# Fitting a nanobody to a Mov34/MPN/PAD-1 family protein

The site on this Mov34/MPN/PAD-1 family protein, from an uncultured bacterium, posed a mixed chemical problem. Aromatic and aliphatic side chains lay between a basic stretch of helix and an acidic loop, so a binder had to cover nonpolar surface while accommodating both kinds of charge. All structures and binding changes described here were computed, not observed.

Target: MEIEREVYRQIVGEANGAAPLECSGYLAGVGKKITHAYPMKNMDQSRVHFSLDPGEQFATIKKIRKEKLKVLAVYHSHPETPARPSEEDIRLAYDSEISYVIVSLCGEREAVRSYQIHNGQATPEELTIL

Starting nanobody: QVQLQESGGGLVQAGGSLRLSCAASAAGVRLGFMGWYRQAPGKERAAAAAAIGGRPIYAADSVKGRFTISRDNAKNTVYLQMNSLKPEDTAVYYCAAGRNPYIPPEYWGQGTQVTVSS

This is the structural model for those sequences.
Amino acid sequence: MEIEREVYRQIVGEANGAAPLECSGYLAGVGKKITHAYPMKNMDQSRVHFSLDPGEQFATIKKIRKEKLKVLAVYHSHPETPARPSEEDIRLAYDSEISYVIVSLCGEREAVRSYQIHNGQATPEELTIL
Amino acid sequence: QVQLQESGGGLVQAGGSLRLSCAASAAGVRLGFMGWYRQAPGKERAAAAAAIGGRPIYAADSVKGRFTISRDNAKNTVYLQMNSLKPEDTAVYYCAAGRNPYIPPEYWGQGTQVTVSS
């Protein structure tokens, strides 16, 4: 998975601006290259899991398709925990083709990690900043 | 192969109530997300209420306090209790479901008409 530097900076900025609350949204692009971020309200605001606003989700998917892009990942931030999916996120994530990108602010600097989640198991995925 | 069947729509006077049901035929497929979307005349389809694993997670501001979503996980059935109905609630109501709540709903019903007369 590749991510444009401007998009990387955008999601890190969103995470910093929302802290101590979580930010979330979709990452979209072409092939395996993330070129756009679409922020969406995190409806749950819990430390256990996040959820996307279903109203914004539908409108956002329509916009992504109109721009001839596809959803490559869902992202959210961890203001106080490492860049790892929660047990709840893993349990709720059924097999899908999208990646799970986590922005952590808990360390000395931000950490952005990408995961595939299959069969209740999270596997790290390489994320290359262009 | 997932099929969704809505029922319970119809004509009701303002202030009345309706209960929509959506039964999922989901052999071998676990549905983590189920919800109700609606499309009023001349409007885009929008989310009305949604649940993850039987827990309500969303209600649109326009229906909050009036609509209650519930889910029977054993029957793979979701319900929408609609109280204090208003003419602006007139819409086609669609059941939607997916395996993963973090992606768009994968499965949609055919829709059921709700008409609220003044």

Numbering runs sequentially along each chain, without an antibody scheme. Each round mutated the template, the best design up to that point, and was judged against it.

## Round 1

Tyrosine went in place of Pro101, a CDR3 residue that rested against target Leu92. Affinity was predicted to decline, and the template stayed. Tyr101 lay against target Ser51 and Leu52 and hydrogen-bonded to the Leu52 backbone. Losing the Leu92 contact, or proline's rigidity, may have outweighed these gains.

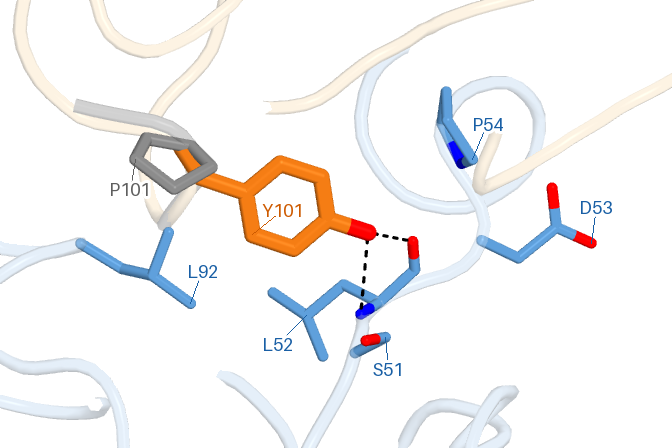
Tyrosine (orange) in place of Pro101 (gray), with target Ser51, Leu52 and Leu92 in blue. Only one of the repeated predictions is pictured each time, with dashes for its possible hydrogen bonds; a bond that most other predictions lack is treated as absent in the text.

## Round 2

Proline went in place of CDR2 Tyr58, which touched target Pro54. The variant was expected to bind on par with the template and was not kept. Pro58 and binder Ile57 met target Met43, and the binder's Pro101 backbone gained a hydrogen bond to target Gln57. These contacts perhaps offset the loss of the tyrosine.

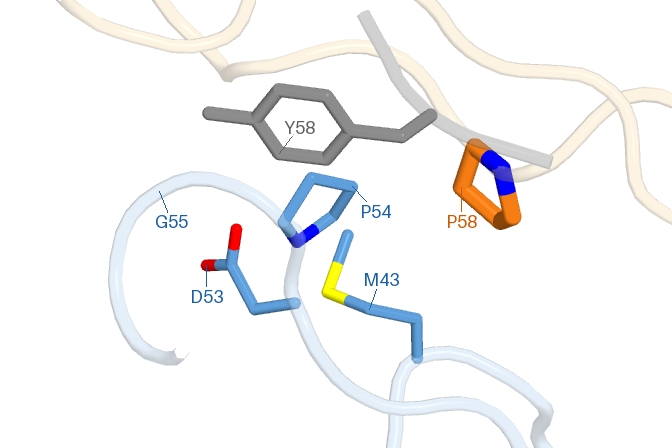
Proline in place of Tyr58, with target Met43 and Pro54.

## Round 3

Isoleucine went in place of CDR1 Phe33, which had no lasting contact with the target. Predicted affinity was essentially unaltered, so the template stood. Ile33 made no lasting contact either, consistent with a position outside the interface.

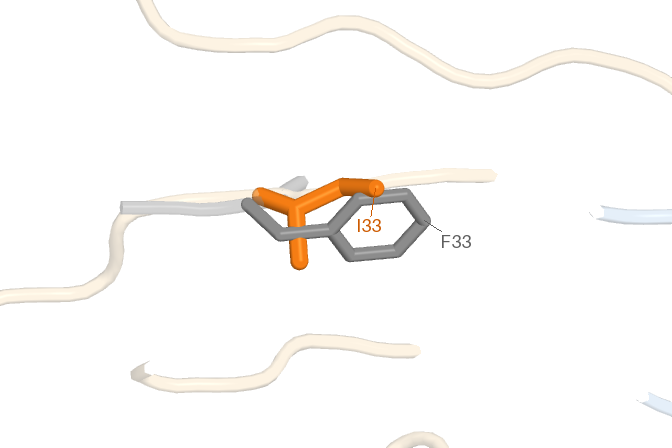
Isoleucine in place of Phe33, with no target residue near enough to draw.

## Round 4

Three mutations came together: leucine in place of CDR2 Ile57, glutamate in place of Asn100 and glutamine in place of Tyr102, both in CDR3. Ile57 had grazed target Met43 and Ser51, while Asn100 touched target Ala93 and hydrogen-bonded to Ser96 and Tyr100. Tyr102 sat among target Phe50, Asp89, Leu92 and Tyr100, with hydrogen bonds to Tyr26, Asp89 and the Phe50 backbone.

Computed affinity fell sharply, and the variant was dropped. It could not be placed reliably on the target. Removing an enclosed ring and bringing negative charge near the acidic loop were both plausible causes, but no mutation was isolated.

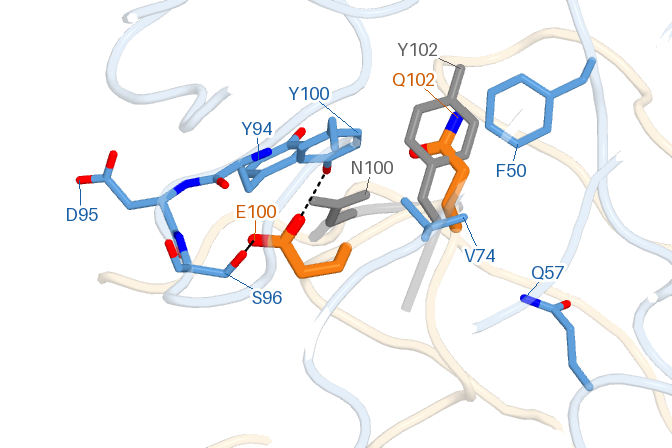
Glutamine in place of Tyr102 and glutamate in place of Asn100, with target Phe50, Ser96 and Tyr100.

## Round 5

Serine went in place of CDR3 Pro104, which leaned on target Ile61. Much weaker binding was expected, and the template was retained. No dependable binding arrangement emerged. Proline probably supplied both nonpolar contact and a backbone restraint that held CDR3 in shape.

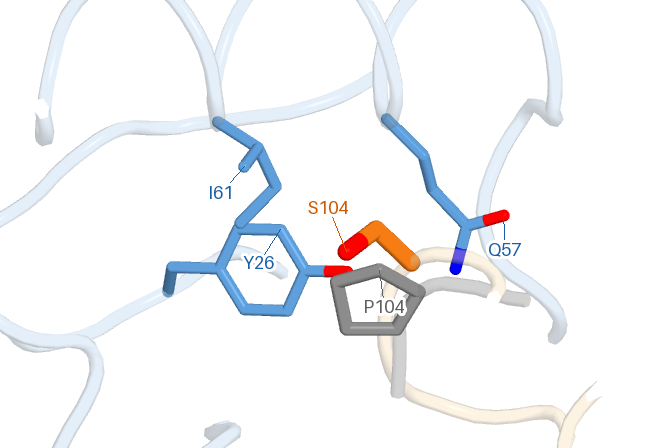
Serine in place of Pro104, with target Gln57 and Ile61.

## Round 6

This round combined proline in place of Tyr58, tyrosine in place of Pro101 and aspartate in place of CDR3 Pro105. The old residues had touched target Pro54, touched Leu92 and brushed Gln57, respectively. Predicted affinity improved, and all three mutations entered the template.

Asp105 met target Phe58 and formed a salt bridge with Arg65. Tyr101 now reached target Leu92 as well as Ser51 and Leu52, hydrogen-bonding to the Leu52 backbone and, through its own backbone, to Gln57 and the Leu92 backbone. Pro58 had no stable partner. Binder Tyr102 gained target Val74 but lost its bonds to Phe50 and Asp89, while binder Ile103 exchanged a bond to target Gln57 for contact with Val71.

Neither Pro58 nor Tyr101 had helped alone, which made the salt bridge an attractive explanation. However, Asp105 was never introduced by itself, so the credit belonged to the combination.

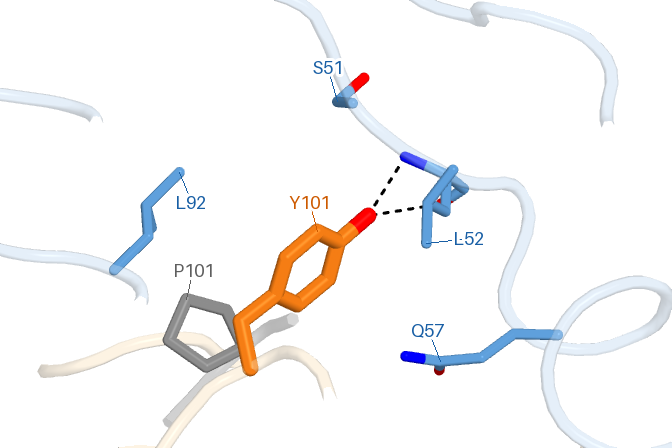
Tyrosine in place of Pro101, with target Ser51, Leu52, Gln57 and Leu92.

## Round 7

Tryptophan went in place of Asp105, the partner of target Phe58 and Arg65. Modelled affinity declined steeply, and aspartate stayed. Trp105 spread over target Gln57, Phe58 and Ile61, but the salt bridge vanished. Binder Pro104 lost target Gln57 and Ile61, and the binder's Arg45 backbone lost its bond to target Lys62. The bulky ring apparently displaced its neighbor while giving up a useful charge.

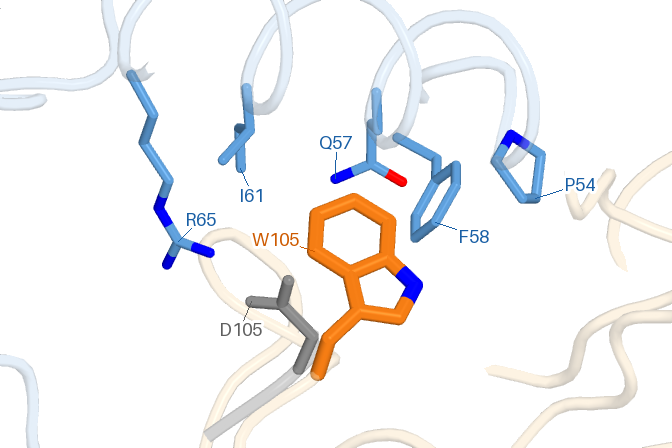
Tryptophan in place of Asp105, with target Gln57, Phe58, Ile61 and Arg65.

## Round 8

Arginine went in place of Tyr102, whose ring sat among target Phe50, Val74, Leu92, Ala93 and Tyr100. The variant was expected to bind more weakly than the template and was set aside. Arg102 kept the Val74 contact and a backbone bond to target Tyr26, adding another to Gln57, but lost the other ring contacts. Binder Tyr101 also lost its bond to target Leu52. A flexible, charged chain seemed a poor match for this largely nonpolar pocket.

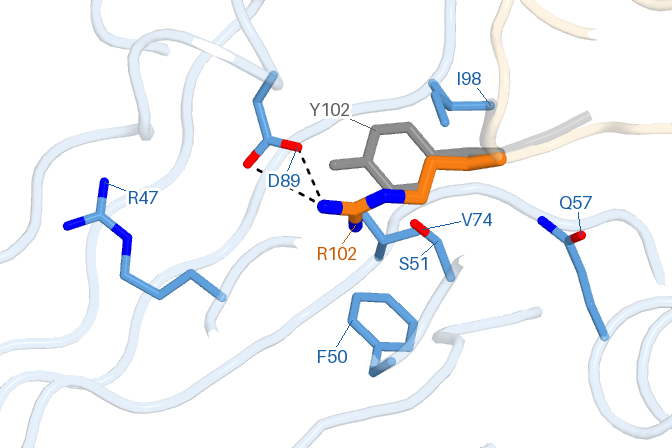
Arginine in place of Tyr102, with target Phe50, Gln57 and Val74.

## Round 9

CDR3 received tyrosine in place of Arg99, glycine in place of Tyr101 and arginine in place of Pro104. Arg99 had skimmed target Tyr94, Asp95 and Glu97, Tyr101 had bridged Ser51, Leu52, Gln57 and Leu92, and Pro104 had touched Gln57 and Ile61. Predicted affinity was severely compromised, leaving the template unchanged. The modelled complex was too uncertain to interpret. Adding glycine while removing proline may have loosened the loop, though the individual effects were inseparable.

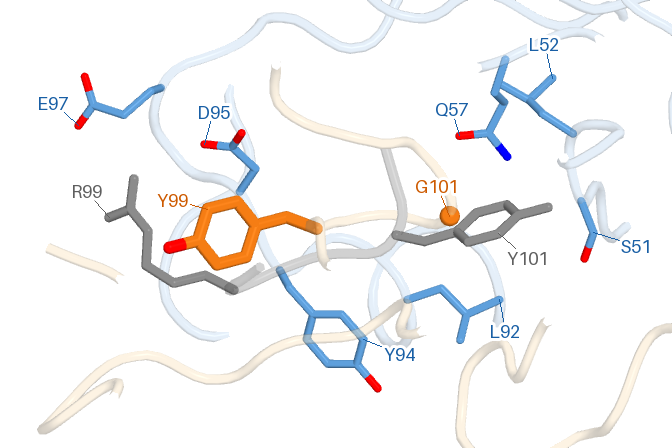
Glycine in place of Tyr101 and tyrosine in place of Arg99, with target Leu52, Leu92, Asp95 and Glu97.

## Round 10

Isoleucine again went in place of Phe33, which in this template grazed target Gln57. Computed affinity improved, and Ile33 was carried forward. It made no persistent target contact, so the contacts did not explain the gain. The contrast with round 3 suggested that its effect depended on the surrounding sequence.

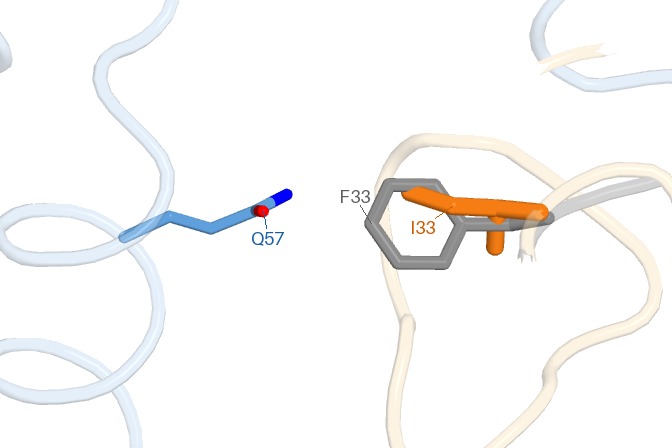
Isoleucine in place of Phe33, with target Gln57.

## Round 11

Lysine went in place of CDR1 Arg30, and tryptophan in place of both Tyr102 and Pro104. Arg30 had rested on target Tyr94, Tyr102 had filled the pocket by Val74, Leu92 and Tyr100, and Pro104 had touched Gln57 and Ile61. Far weaker binding was expected, and none of these mutations was kept. No trustworthy placement was found. Two large rings may have overcrowded CDR3, although losing the proline could have been enough.

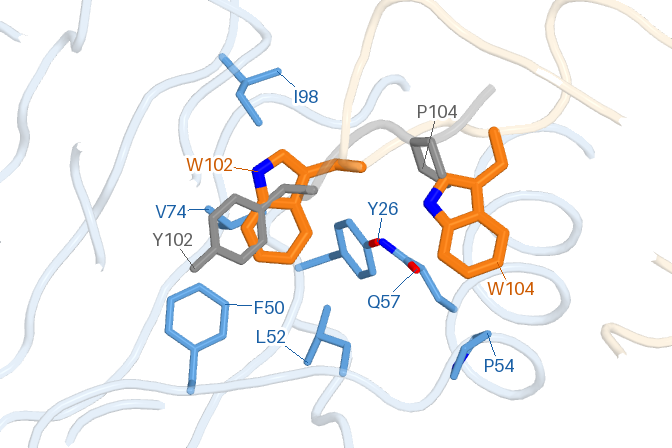
Tryptophan in place of Tyr102 and Pro104, with target Tyr26, Phe50, Gln57 and Val74.

## Round 12

Isoleucine went in place of CDR1 Gly32, which had no regular target partner. Predicted affinity improved, and this variant became the template. Ile32 settled against target Tyr94, and binder Asn100 gained close contact with target Ser96. The branched side chain probably covered aromatic surface that glycine could not reach.

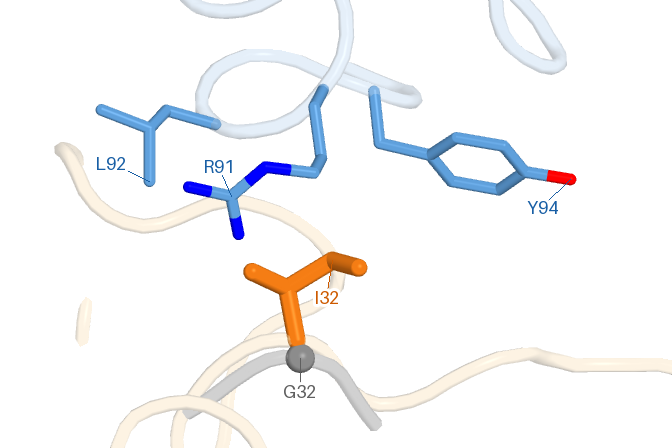
Isoleucine in place of Gly32, with target Arg91, Leu92 and Tyr94.

## Round 13

Threonine went in place of CDR2 Ala50, which sat against target Pro54. Modelled affinity held steady, and alanine was retained. Thr50 only brushed Pro54, suggesting that this contact tolerated modest change.

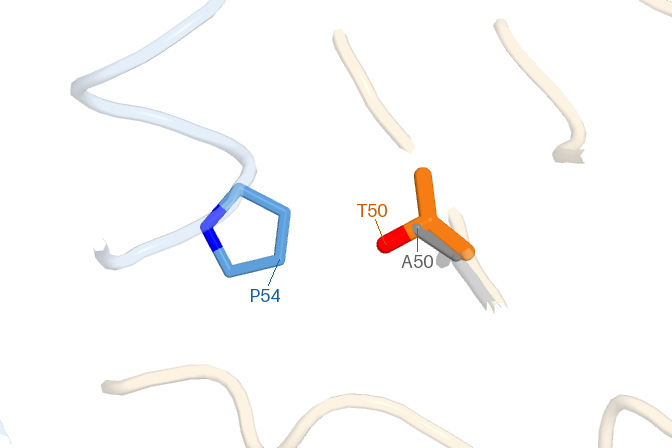
Threonine in place of Ala50, with target Pro54.

## Round 14

Tyrosine went in place of Ile32, the neighbor of target Tyr94. The variant was expected to bind less tightly, so isoleucine stayed. Tyr32 met target Leu92 instead. Binder Tyr102 gained a hydrogen bond to target Tyr100, but binder Asn100 lost its close contact with target Ser96, and binder Ala60 its backbone bond to target Asp53. The longer ring seemingly could not fit where isoleucine had.

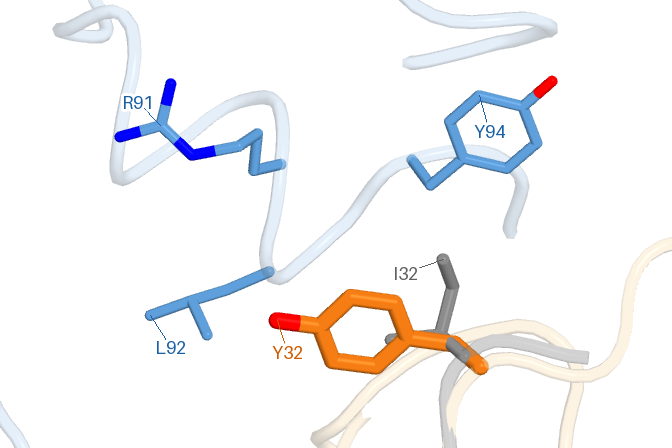
Tyrosine in place of Ile32, with target Leu92 and Tyr94.

## Round 15

Asparagine went in place of Ile32, glutamate in place of CDR2 Arg55, and threonine in place of Pro104. Ile32 had touched target Tyr94 and Pro104 had touched Gln57 and Ile61, while Arg55 had no lasting partner. Predicted affinity was badly compromised, and the template stood.

Asn32 hydrogen-bonded to the backbone of target Arg91 and Leu92, Glu55 stayed unengaged, and Thr104 merely grazed target Gln57. Binder Arg99 lost its salt bridge to target Asp95. The new polar bonds probably could not repay the lost contacts, but no single mutation could be blamed.

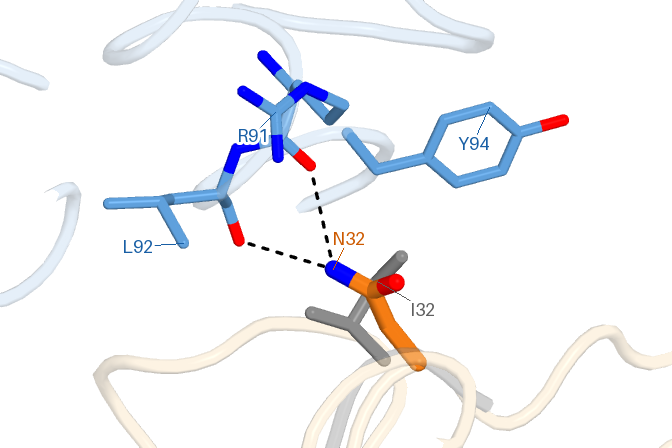
Asparagine in place of Ile32, with target Arg91, Leu92 and Tyr94.

## The resulting design

The best design came from round 12 and carried Ile32, Ile33, Pro58, Tyr101 and Asp105. It was predicted to bind far better than the starting nanobody, with a confidently modelled interface.

Final nanobody: QVQLQESGGGLVQAGGSLRLSCAASAAGVRLIIMGWYRQAPGKERAAAAAAIGGRPIPAADSVKGRFTISRDNAKNTVYLQMNSLKPEDTAVYYCAAGRNYYIPDEYWGQGTQVTVSS

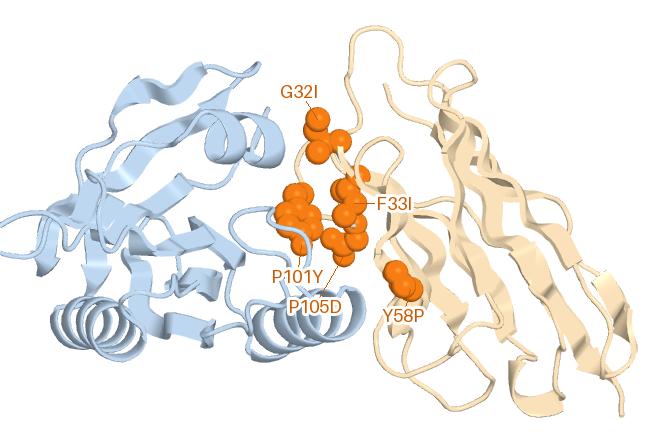
The final complex, with the target pale blue, the binder pale orange and the mutated side chains as orange spheres.

## What the target wanted

The predictions favored an interface centered on CDR3. Binder Tyr102 filled the pocket around target Phe50, Val74, Leu92 and Tyr100, and Pro104 lay against target Gln57 and Ile61. Tyrosine at binder position 101 and a small acid at 105, facing target Arg65, were favored in combination with Pro58. In CDR1, branched nonpolar Ile32 suited target Tyr94, while Ile33 helped only in the later template.

Other modelled contacts were never tested singly. Binder Arg99 paired with target Asp95 and Glu97, and Asn100 hydrogen-bonded to target Ser96. Framework Tyr37, Arg45 and Trp108 covered target Phe58, and framework Glu44 paired with target Lys62 and Lys66.

The predictions argued against arginine at binder position 102, bulky aromatics at 32 or 105, and replacing Pro104, since every variant lacking that proline fared far worse.